Substitutions in a nanobody against a Weissella ArpU family regulator

The target was an ArpU family transcriptional regulator from Weissella.

Target sequence: MRLQGGDAVGFLYTKELDEVATRAKVREFFEDDFPRLQQQAHIDYVSIKSPVISGMPGGGHYGNATDDKYSMHTQAKMYLAAINEAFEGLRQPYRHFMELRYYKQLTWEQISDRTPYSERQGQNIINEAFIMFAFAFADTLELRVFK

Starting nanobody, numbered sequentially along the chain: QVQLQESGGGLVQAGGSLRLSCAASERTYSRAVMGWFRQGPGKEREFAAAINWLFGITYYADSVKGRFTISRDNDKNTVYLQMNSLKPDDTAVYYCAATSGLFVNELDNEDKVDYWGQGTQVTVSS

Structure prediction before any mutation:
Amino acid sequence: MRLQGGDAVGFLYTKELDEVATRAKVREFFEDDFPRLQQQAHIDYVSIKSPVISGMPGGGHYGNATDDKYSMHTQAKMYLAAINEAFEGLRQPYRHFMELRYYKQLTWEQISDRTPYSERQGQNIINEAFIMFAFAFADTLELRVFK
Amino acid sequence: QVQLQESGGGLVQAGGSLRLSCAASERTYSRAVMGWFRQGPGKEREFAAAINWLFGITYYADSVKGRFTISRDNDKNTVYLQMNSLKPDDTAVYYCAATSGLFVNELDNEDKVDYWGQGTQVTVSS
Repeated sequence: MRLQGGDAVGFLYTKELDEVATRAKVREFFEDDFPRLQQQAHIDYVSIKSPVISGMPGGGHYGNATDDKYSMHTQAKMYLAAINEAFEGLRQPYRHFMELRYYKQLTWEQISDRTPYSERQGQNIINEAFIMFAFAFADTLELRVFK
Repeated sequence: QVQLQESGGGLVQAGGSLRLSCAASERTYSRAVMGWFRQGPGKEREFAAAINWLFGITYYADSVKGRFTISRDNDKNTVYLQMNSLKPDDTAVYYCAATSGLFVNELDNEDKVDYWGQGTQVTVSS
């Protein structure tokens, strides 16, 4: 079973995993939340695009307002670091395919052109990687769905 | 189907302290942000404090900043609100809240709250 490798403890848990729902939740996370996190991590001074911030002595701190901006930016970076840590737990070729699909945003055709796998084989690899990722990421966000 | 159960409310003298607890019925990992709102007599419900489950990042309303501290216990699926230097104006029903959003500032908008507790009464006497 796909749960045996690095997650042998999961083999003995009392709940049965809903693999279809888990894959759907992981896919939704990478299609919706992951790009939003990347955008937030790259947004410096979203509410500072106003001229007030660039002209102030002390450079951009407004007490509470500055704290709120750093909190969102910092949170996004912390989530991205946790995502990277979970990726480091993935065996090859699963990690490579997830990177191609979601970090480099390649199409299935582009992935098949750059690997010895067909589009269908690549999709199957990603589907397995979703389950592995859900377990590796569980301490951060629960993407596993149990029956 | 997260259920939130508050406890720790009661009557306290001005200047005193109370600690509220909010226990979640399932793993809060799928709800990244939890926190507290309060509603005083004749007032609209207002945000008080929020915490991110994983990172411990906190966010406070200006009216409670410096007097209230939000914290969590990962082992107990519980969020706490330590309320110090209480004033009569802090008298309110305190509601635990949770959102599936990722950022603590998302909780300051009631429209983003996915789950509410039943509320616990805090009364601060002079």

All structures were computed, and each change in binding is a prediction drawn from them rather than a measurement.

1. The first variant combined S30->F + F55->L + E106->K. In the nanobody, S30 had grazed target E142, F55 had rested on target M78 and Y79, and E106 had formed a salt bridge with target R36. The modelled interaction became far weaker, with no reliable pose. Lysine facing R36 may have been repelled, but no substitution could be blamed individually.

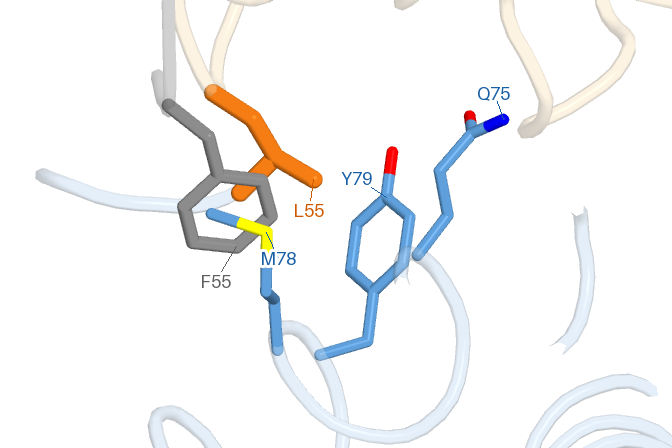
F55->L near target Q75, M78 and Y79, with the old side chain gray, the new one orange and target residues blue. In every panel, a dashed line is a polar contact in that particular model; the text follows the consensus of the predictions, so the two can differ.

2. L102->Y changed a CDR3 leucine that lay against target D33, L37 and Y79, its backbone hydrogen-bonded to Y79. Predicted binding was essentially unchanged, so leucine stayed. Tyrosine kept the backbone bond, hydrogen-bonded to D33 and reached target F29, R36 and L141, but left L37. These gains and losses may have cancelled.

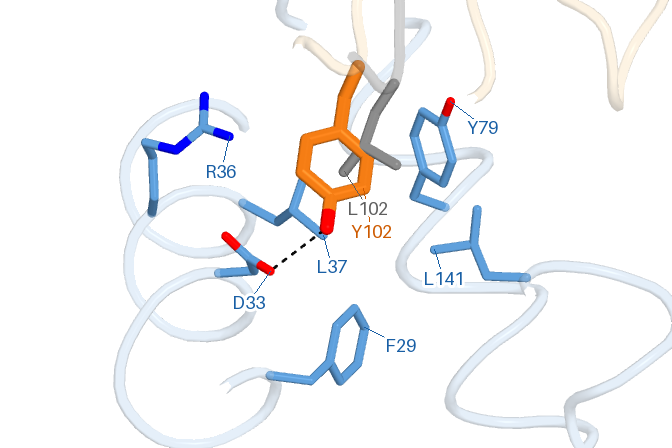
L102->Y among target F29, D33, R36, L37, Y79 and L141.

3. S30->H replaced the CDR1 serine that skimmed target E142. The modelled interface held about level, and the substitution was not kept. Histidine made no lasting contact, suggesting that this position contributed little.

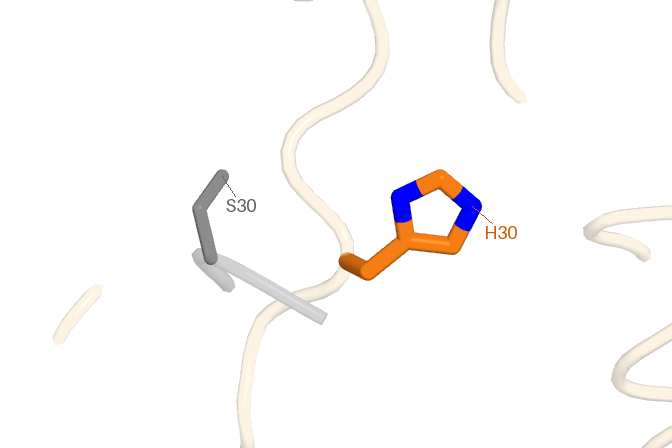
S30->H, with no target residue near enough to be drawn.

4. N52->W + F55->Y + I57->F altered CDR2, where N52 hydrogen-bonded to target Y79, F55 covered M78 and Y79, and I57 touched M78. This was a much poorer predicted binder and could not be placed with confidence. Three larger side chains may have crowded the target helix, besides removing the asparagine's bond.

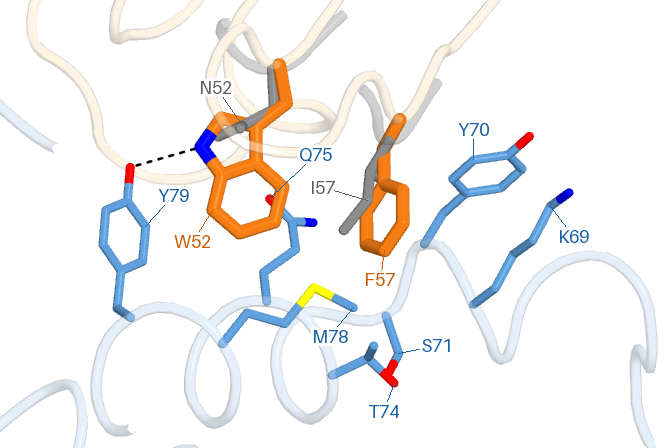
I57->F and N52->W near target Y70, Q75, M78 and Y79.

5. Next came Y29->F + F103->L + N105->Y. Nanobody Y29 had leaned on target E142, F103 had sat among target L37, Q40, M72, Q75 and A76, and N105 had brushed M72. The modelled interface deteriorated sharply. The new F29 only grazed target L141 and E142, Y105 lay on M72, and L103 met just Q75 and Y79. Leucine probably underfilled the ring's site, though it was not tested alone.

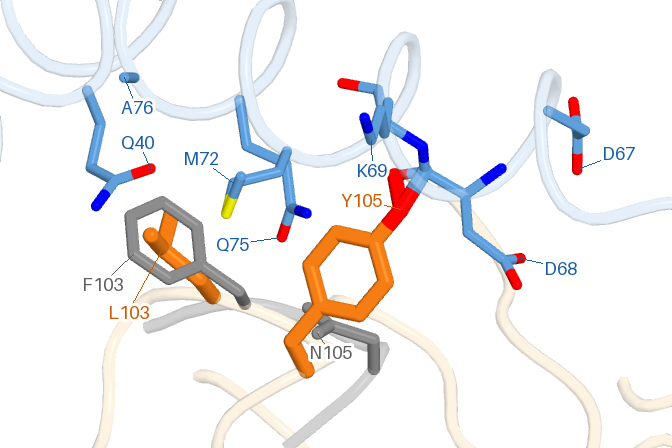
F103->L and N105->Y near target Q40, M72, Q75 and A76.

6. E106->W replaced the glutamate paired with target R36. The modelled interaction got much weaker. Tryptophan settled against target M72 instead; either the lost charge pair or the bulky ring could have been responsible.

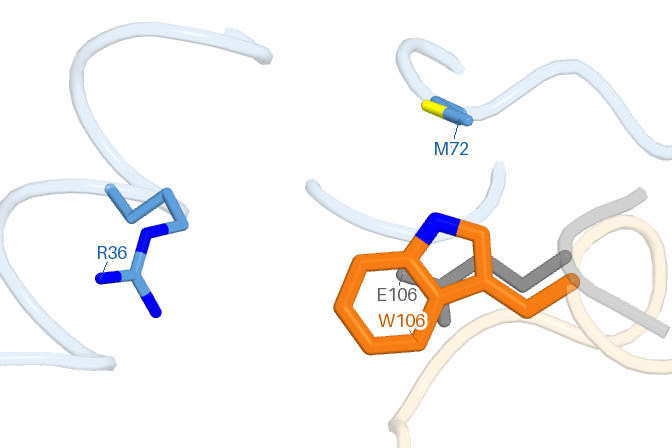
E106->W with target R36 and M72.

7. L102->N changed the leucine lying on target D33, L37 and Y79. The result was a far poorer predicted binder without a dependable pose. Since tyrosine had been tolerated, the site probably needed more bulk and nonpolar surface than asparagine offered.

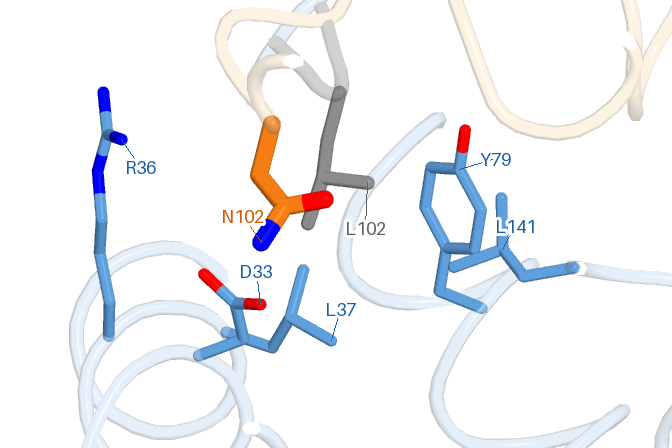
L102->N, overlaid on the earlier pose, beside target D33, L37, Y79 and L141.

8. T28->A + F55->M + F103->Y involved all three CDRs. T28 had made no steady contact, F55 had covered target M78 and Y79, and F103 had occupied the site around target L37, Q40, M72, Q75 and A76. The modelled interface improved, and this became the working design. A28 stayed clear of the target, M55 kept both neighbours, and Y103 traded Q40 for Y79. Nanobody L54 also gained target D139, while E106 lost its salt bridge, which was therefore dispensable here. Flexible methionine or the tyrosine ring may have fitted better, but their effects were not separated.

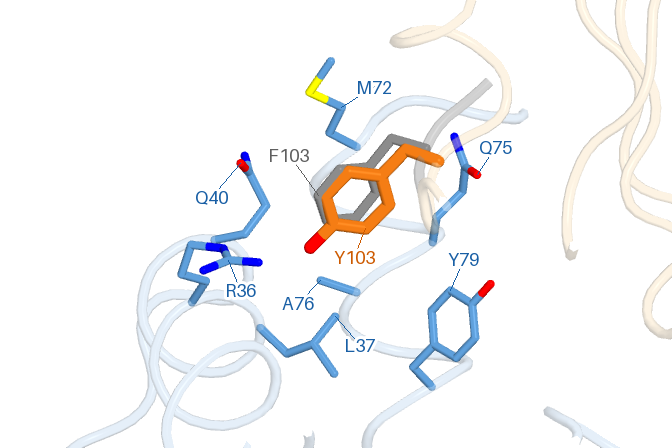
F103->Y among target L37, Q40, M72, Q75, A76 and Y79.

9. Y29->L + N52->P + Y103->R replaced a light touch on target E142, the hydrogen bond to target Y79, and the ring seated between target L37 and M72. Predicted binding became far weaker. In a different pose, L29 had no steady partner, P52 skimmed target L141, and R103 lay on target D139, hydrogen-bonding to its backbone. Losing both the ring and the Y79 bond plausibly unseated the nanobody.

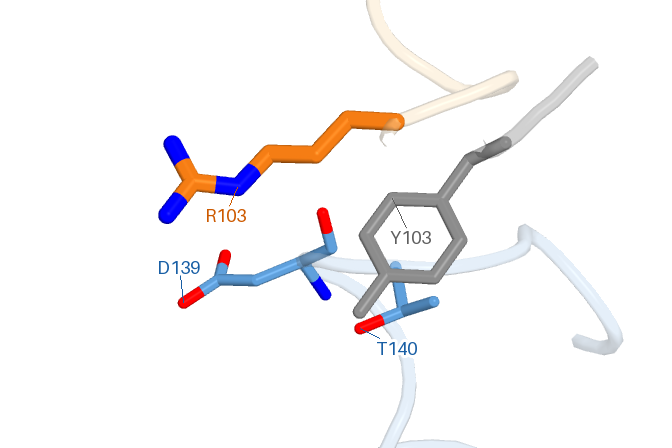
Y103->R near target D139 and T140, with the old nanobody overlaid on the new pose.

10. In Y29->F + L54->F + L102->S, the outgoing Y29 had grazed target E142, L54 had lain along target D139, T140 and L141, and L102 had touched target D33, L37, Y79 and L141. The modelled interface deteriorated greatly, leaving no trustworthy pose. Small, polar serine at 102 was a likely contributor, echoing the asparagine result.

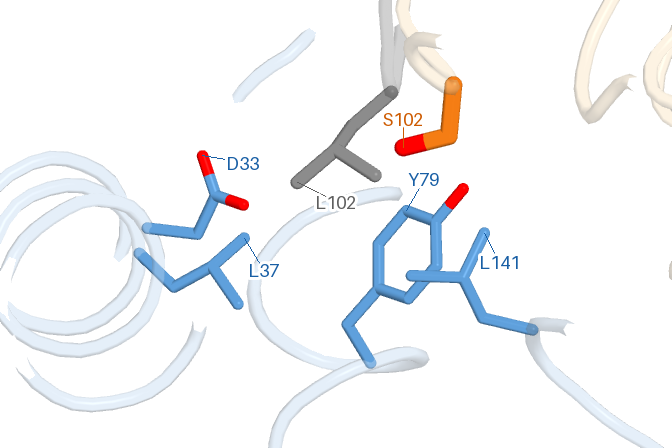
L102->S, overlaid on the earlier pose, near target D33, L37, Y79 and L141.

11. L54->Y + L102->Q + V104->N changed the same two leucines and a valine whose backbone hydrogen-bonded to target Q75. This variant was a much poorer predicted binder, and its placement was uncertain. Glutamine may have suited the largely hydrophobic site at 102 badly, although a ring at 54 or the change at 104 could also have contributed.

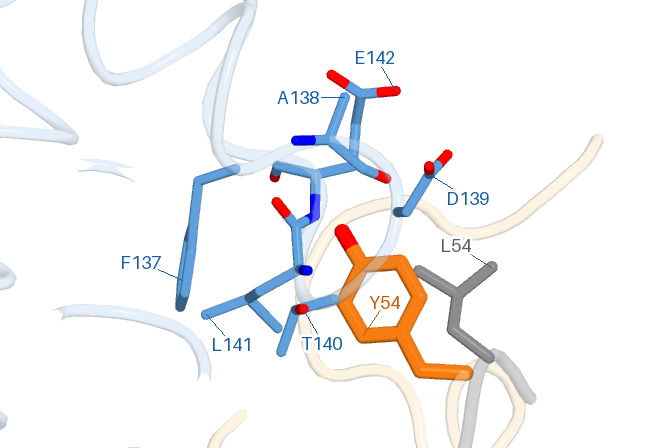
L54->Y, overlaid on the earlier pose, beside target D139, T140, L141 and E142.

12. L102->Y was tried again, now in the working design, where leucine contacted target D33, L37, Y79 and L141. The modelled interaction got far weaker. Tyrosine again hydrogen-bonded to D33, kept the backbone bond to Y79 and left L37, but the pose shifted. Its earlier tolerance evidently depended on the surrounding sequence; perhaps tyrosines at both 102 and 103 could not settle around target Y79 together.

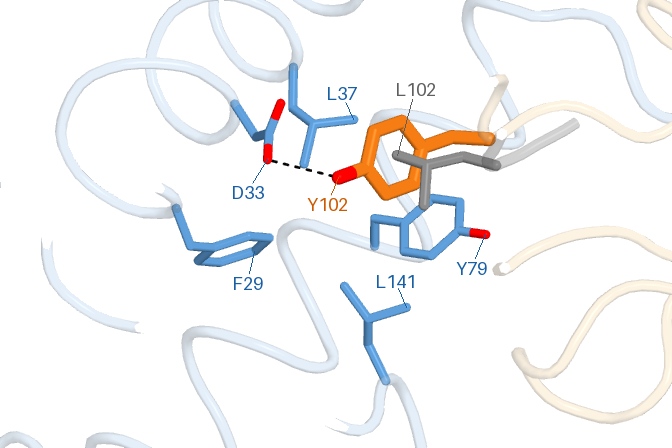
L102->Y among target F29, D33, L37, Y79 and L141.

13. L54->G removed the side chain lying along target D139, T140 and L141. This was a better predicted binder and was carried forward as the working design. Glycine only brushed D139 and T140, so the contacts did not explain the gain. It may have eased the CDR2 turn or relieved crowding beside the polar target residues.

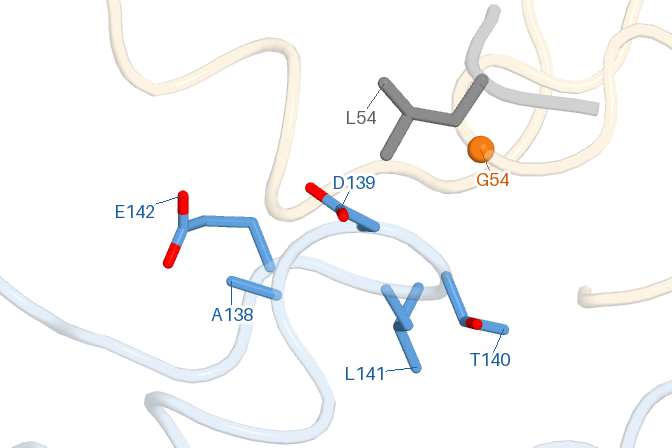
L54->G beside target D139, T140 and L141.

14. A32->L + Y103->H + E106->S followed. A32 had skimmed target Y79 and L141, Y103 had filled its site among target L37, M72, Q75, A76 and Y79, and E106 now rested on M72. The modelled interface deteriorated severely. L32 and S106 had no stable partners, while H103 hydrogen-bonded to target Q40 and retained only M72 and Q75. The pose shifted, pairing nanobody R31 with target D33 and bringing T58 and Y59 to target Y70. These additions apparently could not replace the lost packing.

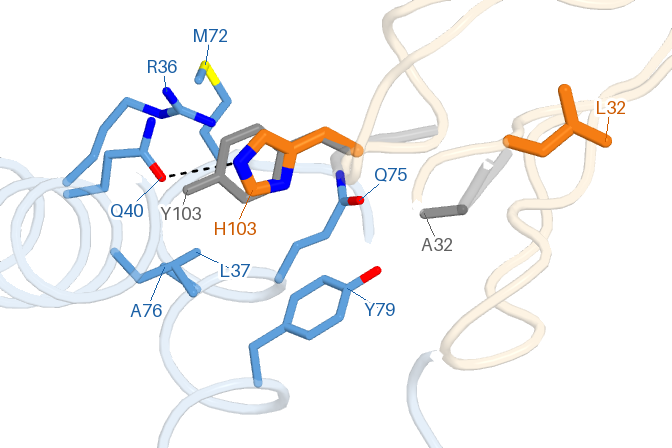
Y103->H and A32->L near target L37, Q40, M72, Q75 and Y79.

15. Before I57->V + T58->R + N105->R, I57 had touched target Y70 and M78, T58 had no regular partner, and N105 had lain on target M72 while hydrogen-bonding to Q75. The modelled interaction got weaker. V57 kept both contacts, R58 grazed Y70, and R105 reached Y70 and formed a salt bridge with target D68. Nanobody positions 105 and 106 both left M72, and the exposed charge pair was probably a poor exchange for that packing and the Q75 bond.

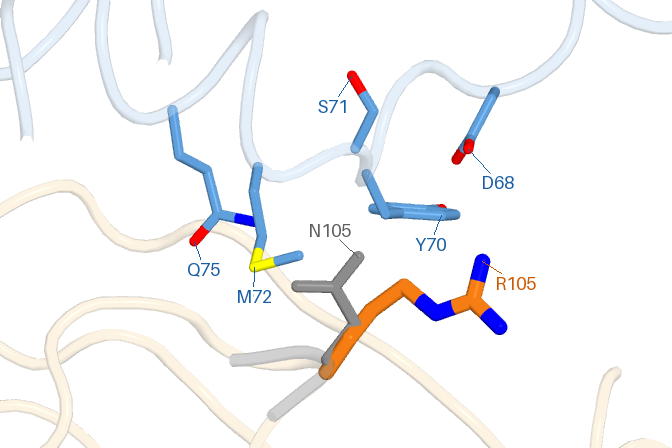
N105->R near target D68, Y70, M72 and Q75.

16. S30->D + Y103->S + V104->S replaced the serine near target E142, the extensively packed tyrosine, and the valine whose backbone bonded to target Q75. The variant was a far poorer predicted binder with no convincing pose. Emptying the ring's site was the likeliest cause, though aspartate near E142 may have added repulsion.

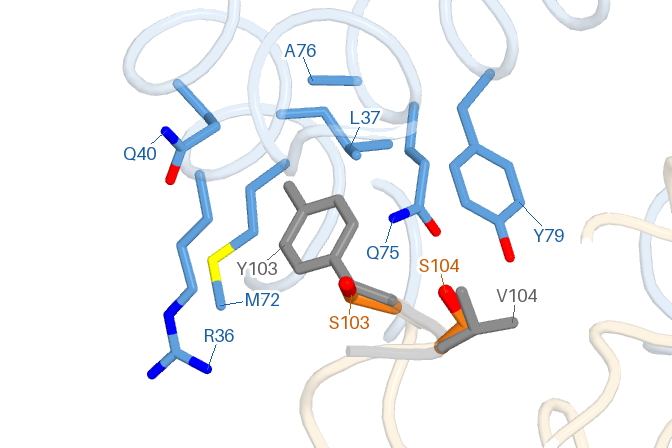
Y103->S and V104->S, overlaid on the earlier pose, near target L37, M72, Q75, A76 and Y79.

The best design was variant 13, carrying T28->A + L54->G + F55->M + F103->Y. It was a far better predicted binder than the start, with a confidently modelled interface.

Final sequence: QVQLQESGGGLVQAGGSLRLSCAASERAYSRAVMGWFRQGPGKEREFAAAINWGMGITYYADSVKGRFTISRDNDKNTVYLQMNSLKPDDTAVYYCAATSGLYVNELDNEDKVDYWGQGTQVTVSS

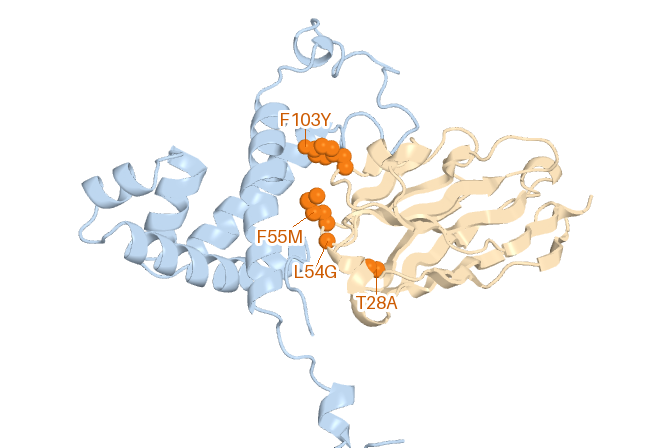
The final complex, with the target pale blue, the nanobody pale orange and side chains that differ from the start as orange spheres.

The predictions favored a nanobody anchored by CDR3 on the target's helices: leucine at 102 against target D33, L37, Y79 and L141, and tyrosine, or the original phenylalanine, at 103 among target L37, M72, Q75 and A76. Hydrogen bonds ran from nanobody N52 and the backbone of 102 to target Y79, and from N105 and the backbone of 104 to target Q75. In CDR2, the preferred design had glycine at 54 and hydrophobic M55 and I57 over target M78. At the edges, nanobody Y29 met target E142, E106 met target M72, and E26 and K65 formed salt bridges with target K15 and D67, a pair of bridges no substitution probed.

The predictions disfavored polar replacements for L102 that lacked a ring, adjacent tyrosines at 102 and 103, and tryptophan at 106. Variants with leucine, histidine, arginine or serine at 103, or added bulk in CDR2, also fared badly, though always alongside other substitutions. New salt bridges did not rescue variants that gave up central packing.